Client: The target is thioredoxin from Bacteroidota: MDWFQGSPQELEDAVSGSPISAFYISTENCNVCNSLRPKIVEFFSEKFPDVHLTIFRSELYPRWSAQNSIFTAPVLLIFADGKEAMRFGRSISFSELEEKLDRLQELMG

The starting binder is: NPVARETLRIIDRILEKIKQLPRKKAEAVLESIDEVLTDMKEHPEHLGEDLYQVELMERYVKILIEEMQ

Computed backbone of the complex, before any changes:
Amino acid sequence: MDWFQGSPQELEDAVSGSPISAFYISTENCNVCNSLRPKIVEFFSEKFPDVHLTIFRSELYPRWSAQNSIFTAPVLLIFADGKEAMRFGRSISFSELEEKLDRLQELMG
Amino acid sequence: NPVARETLRIIDRILEKIKQLPRKKAEAVLESIDEVLTDMKEHPEHLGEDLYQVELMERYVKILIEEMQ
Repeated sequence: MDWFQGSPQELEDAVSGSPISAFYISTENCNVCNSLRPKIVEFFSEKFPDVHLTIFRSELYPRWSAQNSIFTAPVLLIFADGKEAMRFGRSISFSELEEKLDRLQELMG
Repeated sequence: NPVARETLRIIDRILEKIKQLPRKKAEAVLESIDEVLTDMKEHPEHLGEDLYQVELMERYVKILIEEMQ
């Protein structure tokens, strides 16, 4: 999975780019972020391939990060129909994430 | 530094809810947080590994303050 390298406007456009859009936000010098990233990528590719996953470093998108209340890392942020639906910090339970995403897809389907 | 980390944890929890406050109250809270972060940076030798997090929070807090101006 490649790091997002588009404009801030393209990042904002991705919020509504799919019915459900996911963002994994990292920072520089974050070992937890680096360890968790491959698990996030694998989780979405295997279980929720219809959810678009965008991965970026908050330092490269400071205005977007501040406006979305991303002041620490890592953060997994989930939007549904362009509105924030879920937010997870460094202690992600993948079973909880899966359960909530299943329910979210049911509600939107 | 456990004191610095606890301070940052408290700030993070306040910032999570900043959008739920009326604009004038949110601005006052952000300005108070900026003062705390600035004060912490006056003694960077006390921050160690937390310095990067303090600088990052301060950068983003200042952005929010500017957007309210």

Consultant: Every structure and every gain, loss or neutral effect discussed here is computed, not measured.

Client: What do the binder edits K25F and Y60H do?

Consultant: The pair is predicted to be neutral, so the parent sequence stays. Position 25, in helix 2, makes no steady contact either way. In helix 3, H60 gives up tyrosine's hydrogen bonds to target S58 and E59 but bonds to the target's I70 backbone and still meets its P62, S65, A66 and F71, perhaps an even trade.

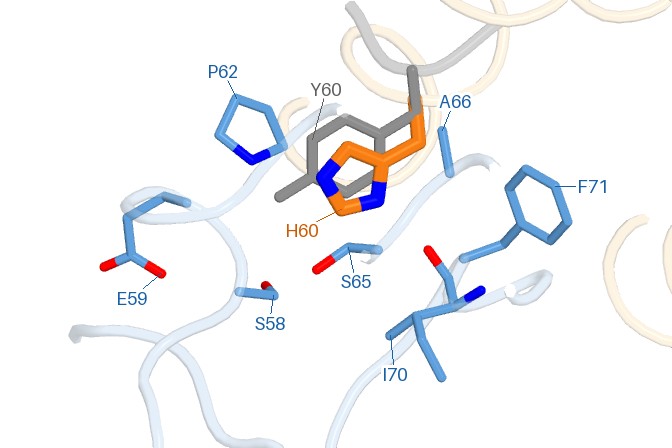
Y60H near target S58, E59, I70 and F71, with the old side chain gray, the new one orange and target residues blue. Each close-up shows one of several predicted models, with close polar atoms joined by dashes; only those that persist from model to model count as bonds in the text.

Client: What about I63Q?

Consultant: It scores far below the parent sequence. The binder's I63, in helix 3, rests against target P62, R63 and A66. Glutamine leaves no reliable binding model, suggesting this patch suits a compact hydrophobic side chain.

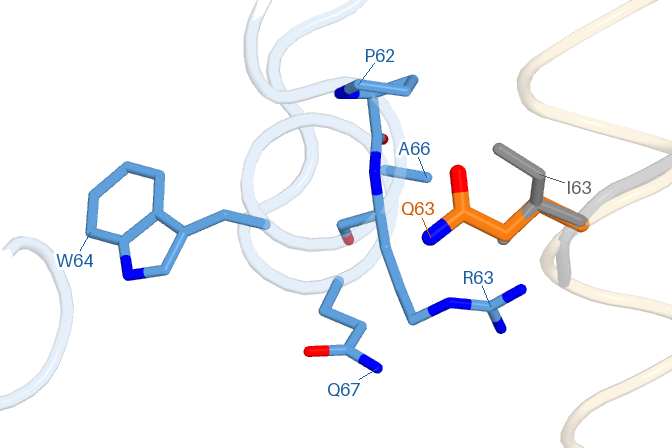
I63Q laid onto the parent sequence's pose, near target P62, R63 and A66.

Client: And K19Y with L56Y?

Consultant: Together they are predicted to be strongly deleterious. K19, in helix 1, hydrogen-bonds to the backbone of target Q67, while L56, in helix 3, only grazes target T27, S58 and E59. The variant's placement is uncertain, and either edit could be responsible.

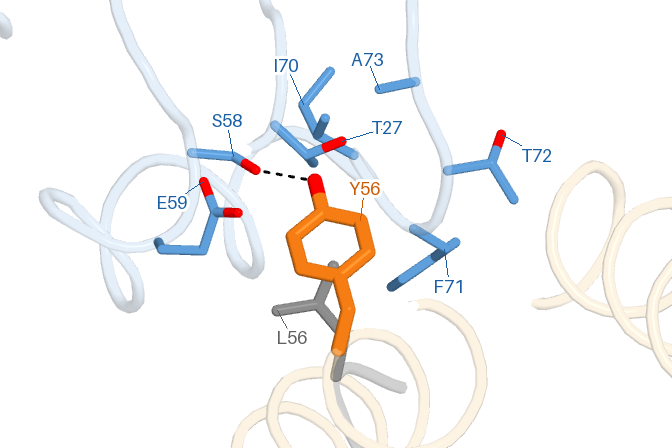
L56Y near target T27, S58, E59 and F71.

Client: How does K19Q fare?

Consultant: It scores below the parent sequence, with no dependable docked structure. Lysine's length or charge may matter for reaching the backbone of target Q67.

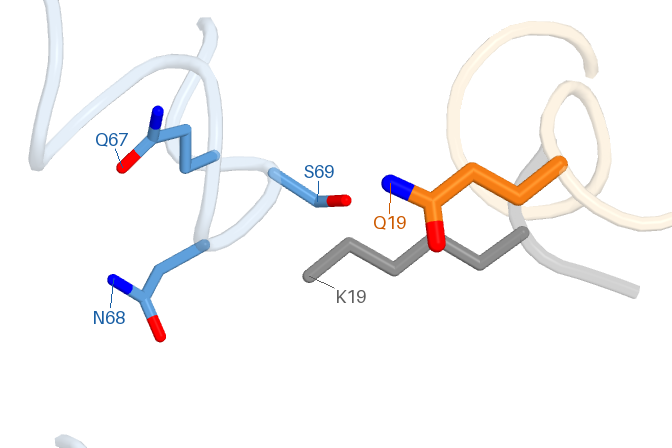
K19Q near target Q67, N68 and S69.

Client: Suppose the round combines K19M and L56F?

Consultant: The predicted effect is strongly deleterious, and the binding arrangement is again unresolved. Methionine cannot donate lysine's hydrogen bond to target Q67, and phenylalanine adds bulk, but their effects cannot be separated.

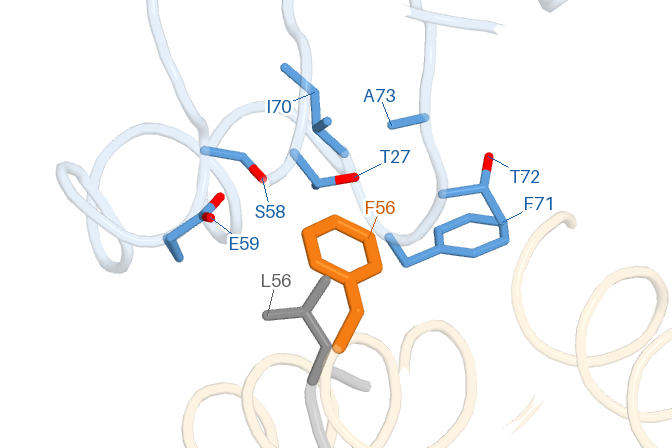
L56F near target T27, S58, E59 and F71.

Client: What happens with I63W?

Consultant: This scores far below the parent sequence and yields no trustworthy complex. With both glutamine and tryptophan faring poorly, the patch at target P62, R63 and A66 seems to select for shape as well as hydrophobicity.

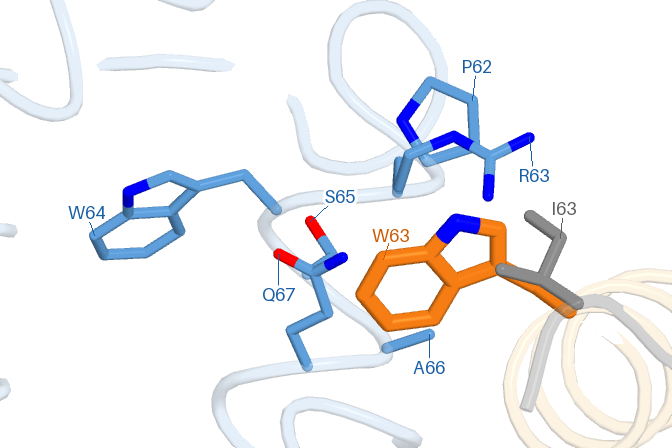
I63W laid onto the parent sequence's pose, near target P62, R63 and A66.

Client: And Y60H paired with L64I?

Consultant: They score level with the parent sequence, which is retained. H60 again swaps bonds to target S58 and E59 for one to the target's I70 backbone. In helix 3, I64 keeps leucine's contact with target F71 but loses target A66.

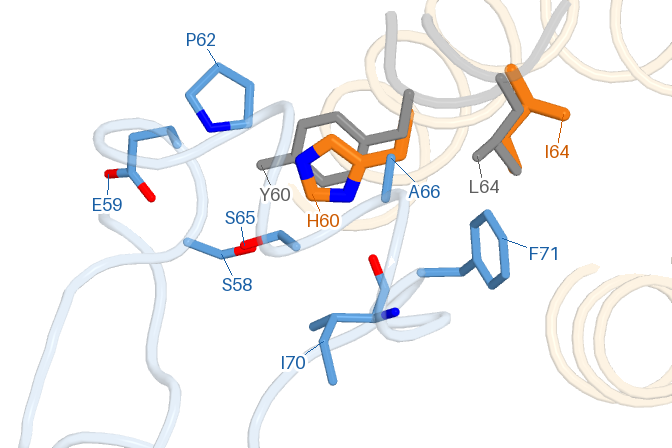
Y60H and L64I near target S58, A66, I70 and F71.

Client: What does E16Q do?

Consultant: It is predicted to be strongly beneficial and joins the parent sequence. E16, in helix 1, has no steady target contact, whereas Q16 hydrogen-bonds to the backbone of target S69. The amide can donate a hydrogen bond where a carboxylate cannot, which plausibly explains the gain.

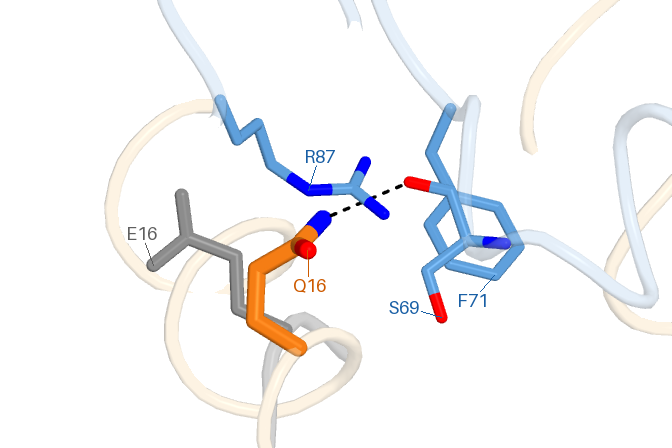
E16Q near target S69, F71 and R87.

Client: How about Q16H with M57V?

Consultant: That combination scores far below the new parent sequence. H16 touches target S69 without the hydrogen bond, and in helix 3 the shorter V57 scarcely reaches target F71, which methionine lies against. Either loss could matter.

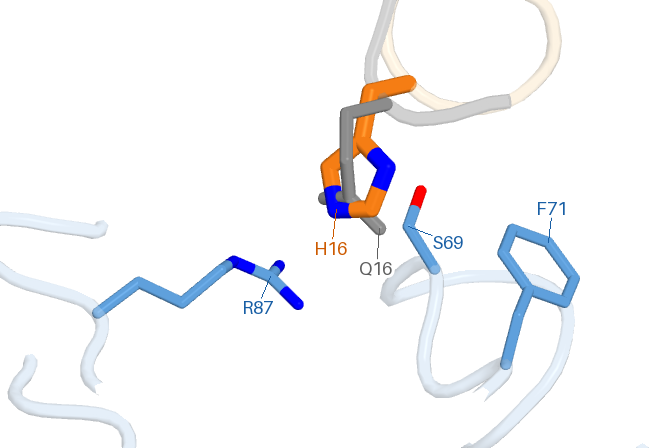
Q16H near target S69, F71 and R87.

Client: And Y52W?

Consultant: It scores above the parent sequence and is carried forward. Y52, in helix 3, touches target E28 and hydrogen-bonds to target E59; W52 instead lies against target T72. Binder L56 also gains contact with target F71, so closer nonpolar packing may outweigh the lost bond.

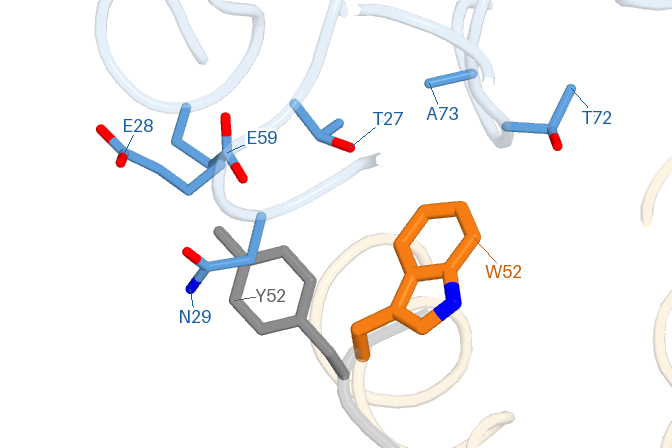
Y52W near target E28, E59 and T72.

Client: What follows from Q53L?

Consultant: The edit is predicted to be strongly deleterious. Q53, in helix 3, hydrogen-bonds to the backbone of target F71. Leucine's side chain cannot, which may be why no convincing complex emerges.

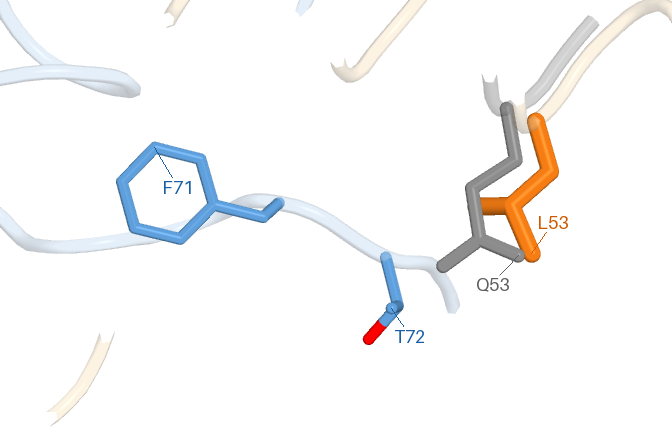
Q53L near target F71 and T72.

Client: Where do L15A and R59Q land?

Consultant: Far below the parent sequence. In helix 1, A15 still touches target F71, with less surface than leucine, and its backbone bonds to target S69, but binder Q16 loses its own bond there. In helix 3, Q59 lacks arginine's bond to the target's E59 backbone and only brushes target P62. Neither edit can be singled out.

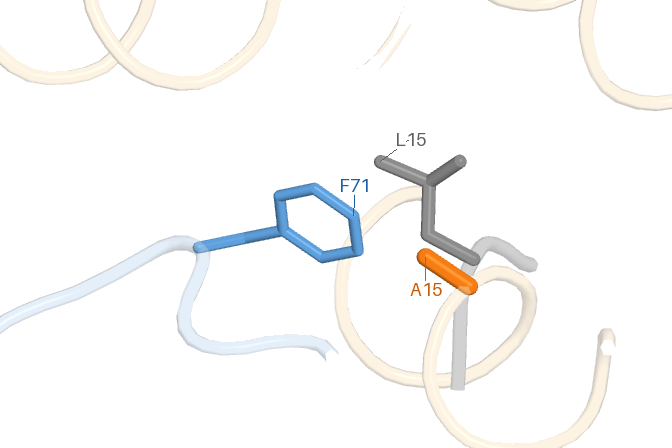
L15A beside target F71.

Client: What about E67Y?

Consultant: The prediction is strongly deleterious. The binder's E67, in helix 3, forms a salt bridge with target R63 and a hydrogen bond with target Q67. Tyrosine loses both, suggesting that negative charge matters here.

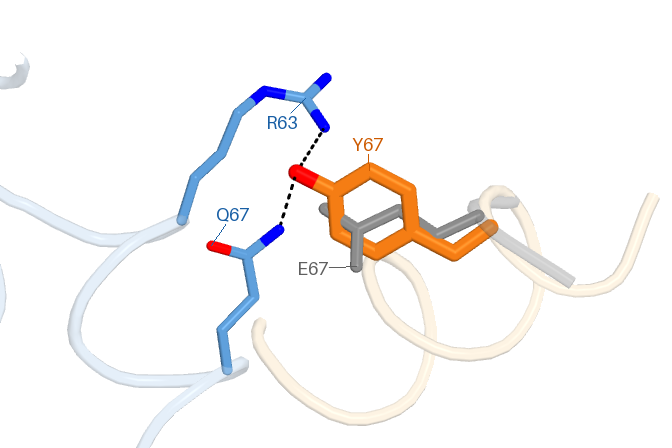
E67Y near target R63 and Q67.

Client: And Y60S together with E67D?

Consultant: The pair is predicted to be beneficial, and both enter the parent sequence. S60 sheds tyrosine's bonds to target S58 and E59, bonds to the target's I70 backbone and stays against its A66 and F71. D67 keeps the salt bridge to target R63 but loses target Q67. Smaller side chains may let the helix settle differently, though neither edit can take sole credit.

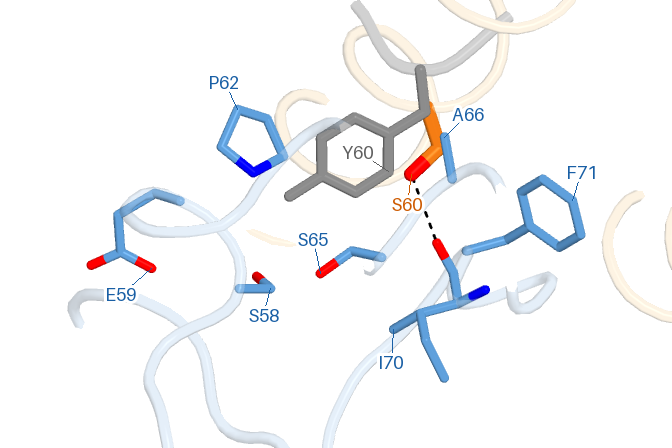
Y60S near target S58, A66, I70 and F71.

Client: What does L56F do by itself?

Consultant: It scores far below the parent sequence. L56 now nestles among target T27, S58, I70, F71, T72 and A73. Phenylalanine loses T27 and A73 from that set, so the ring probably fits poorly, consistent with the earlier rounds that put aromatics here.

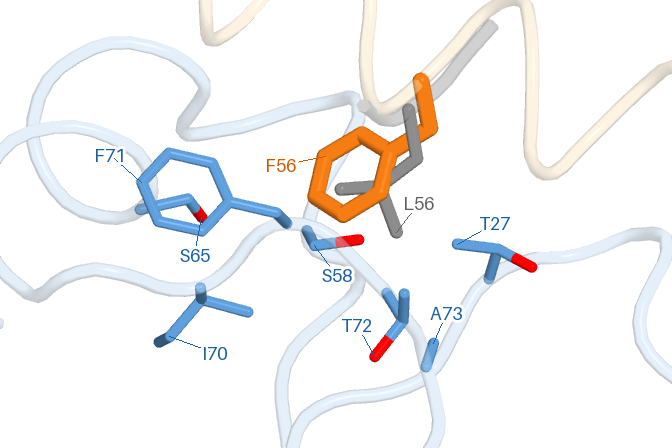
L56F near target T27, I70, F71 and A73.

Client: How do Q53Y and I63M fare?

Consultant: They are predicted to be strongly deleterious, leaving the binder without a reliable placement. Q53 now bonds to the backbone of target A73, and binder I63 still covers target P62, R63 and A66. Both positions have already proved sensitive, so either edit could be the cause.

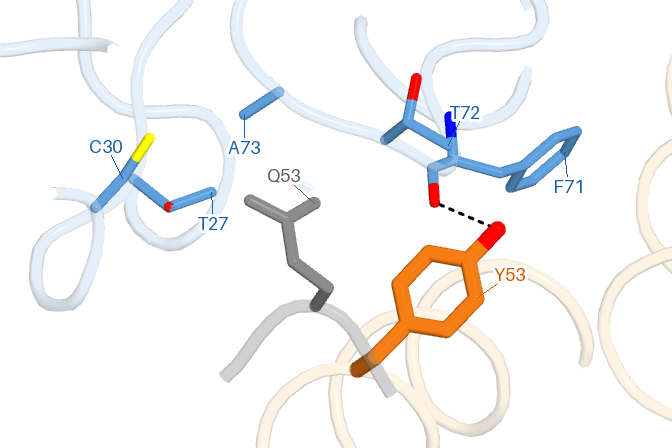
Q53Y near target F71, T72 and A73.

Client: And Q16E?

Consultant: This reversal scores far below the parent sequence. Glutamate loses glutamine's bond to the target's S69 backbone and its contact with target F71, reinforcing the case for a neutral amide.

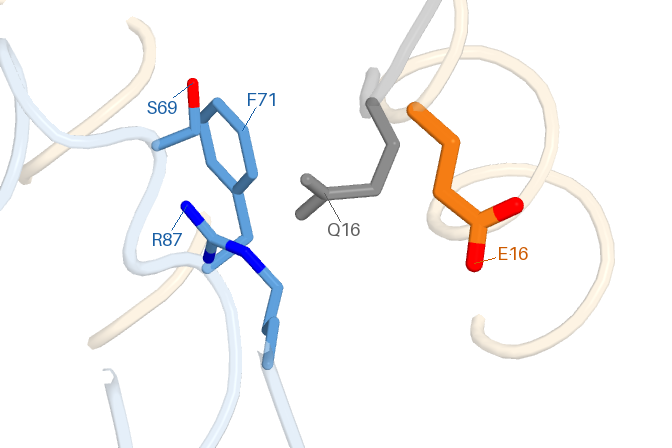
Q16E near target S69, F71 and R87.

Client: Which design is best overall?

Consultant: The one carrying E16Q, Y52W, Y60S and E67D, which scores far above the start and has a confidently predicted interface: NPVARETLRIIDRILQKIKQLPRKKAEAVLESIDEVLTDMKEHPEHLGEDLWQVELMERSVKILIEDMQ

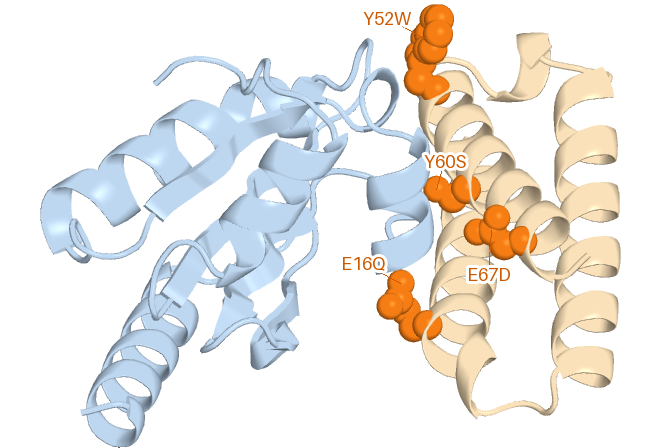
The final complex, with the target pale blue, the binder pale orange and side chains that differ from the start as orange spheres.

Client: What does this target want from a binder?

Consultant: The predictions favor nonpolar packing around target F71, supplied by binder L15, L56, M57 and L64, with hydrogen bonds to the surrounding loop backbone: binder Q16 to target S69, Q53 to target A73, and S60 to target I70. They also favor isoleucine at binder position 63 against target P62, R63 and A66, an acid at 67 facing target R63, and tryptophan at 52, which ends up beside target E28 and N29. Serine at 60 and aspartate at 67 are supported only as a pair.

The predictions argue against aromatics at binder positions 56, 63 and 67, glutamine at 63, glutamate at 16 and leucine at 53. Lysine also looks the safer choice at 19, although its bond to target Q67 is absent from the final model.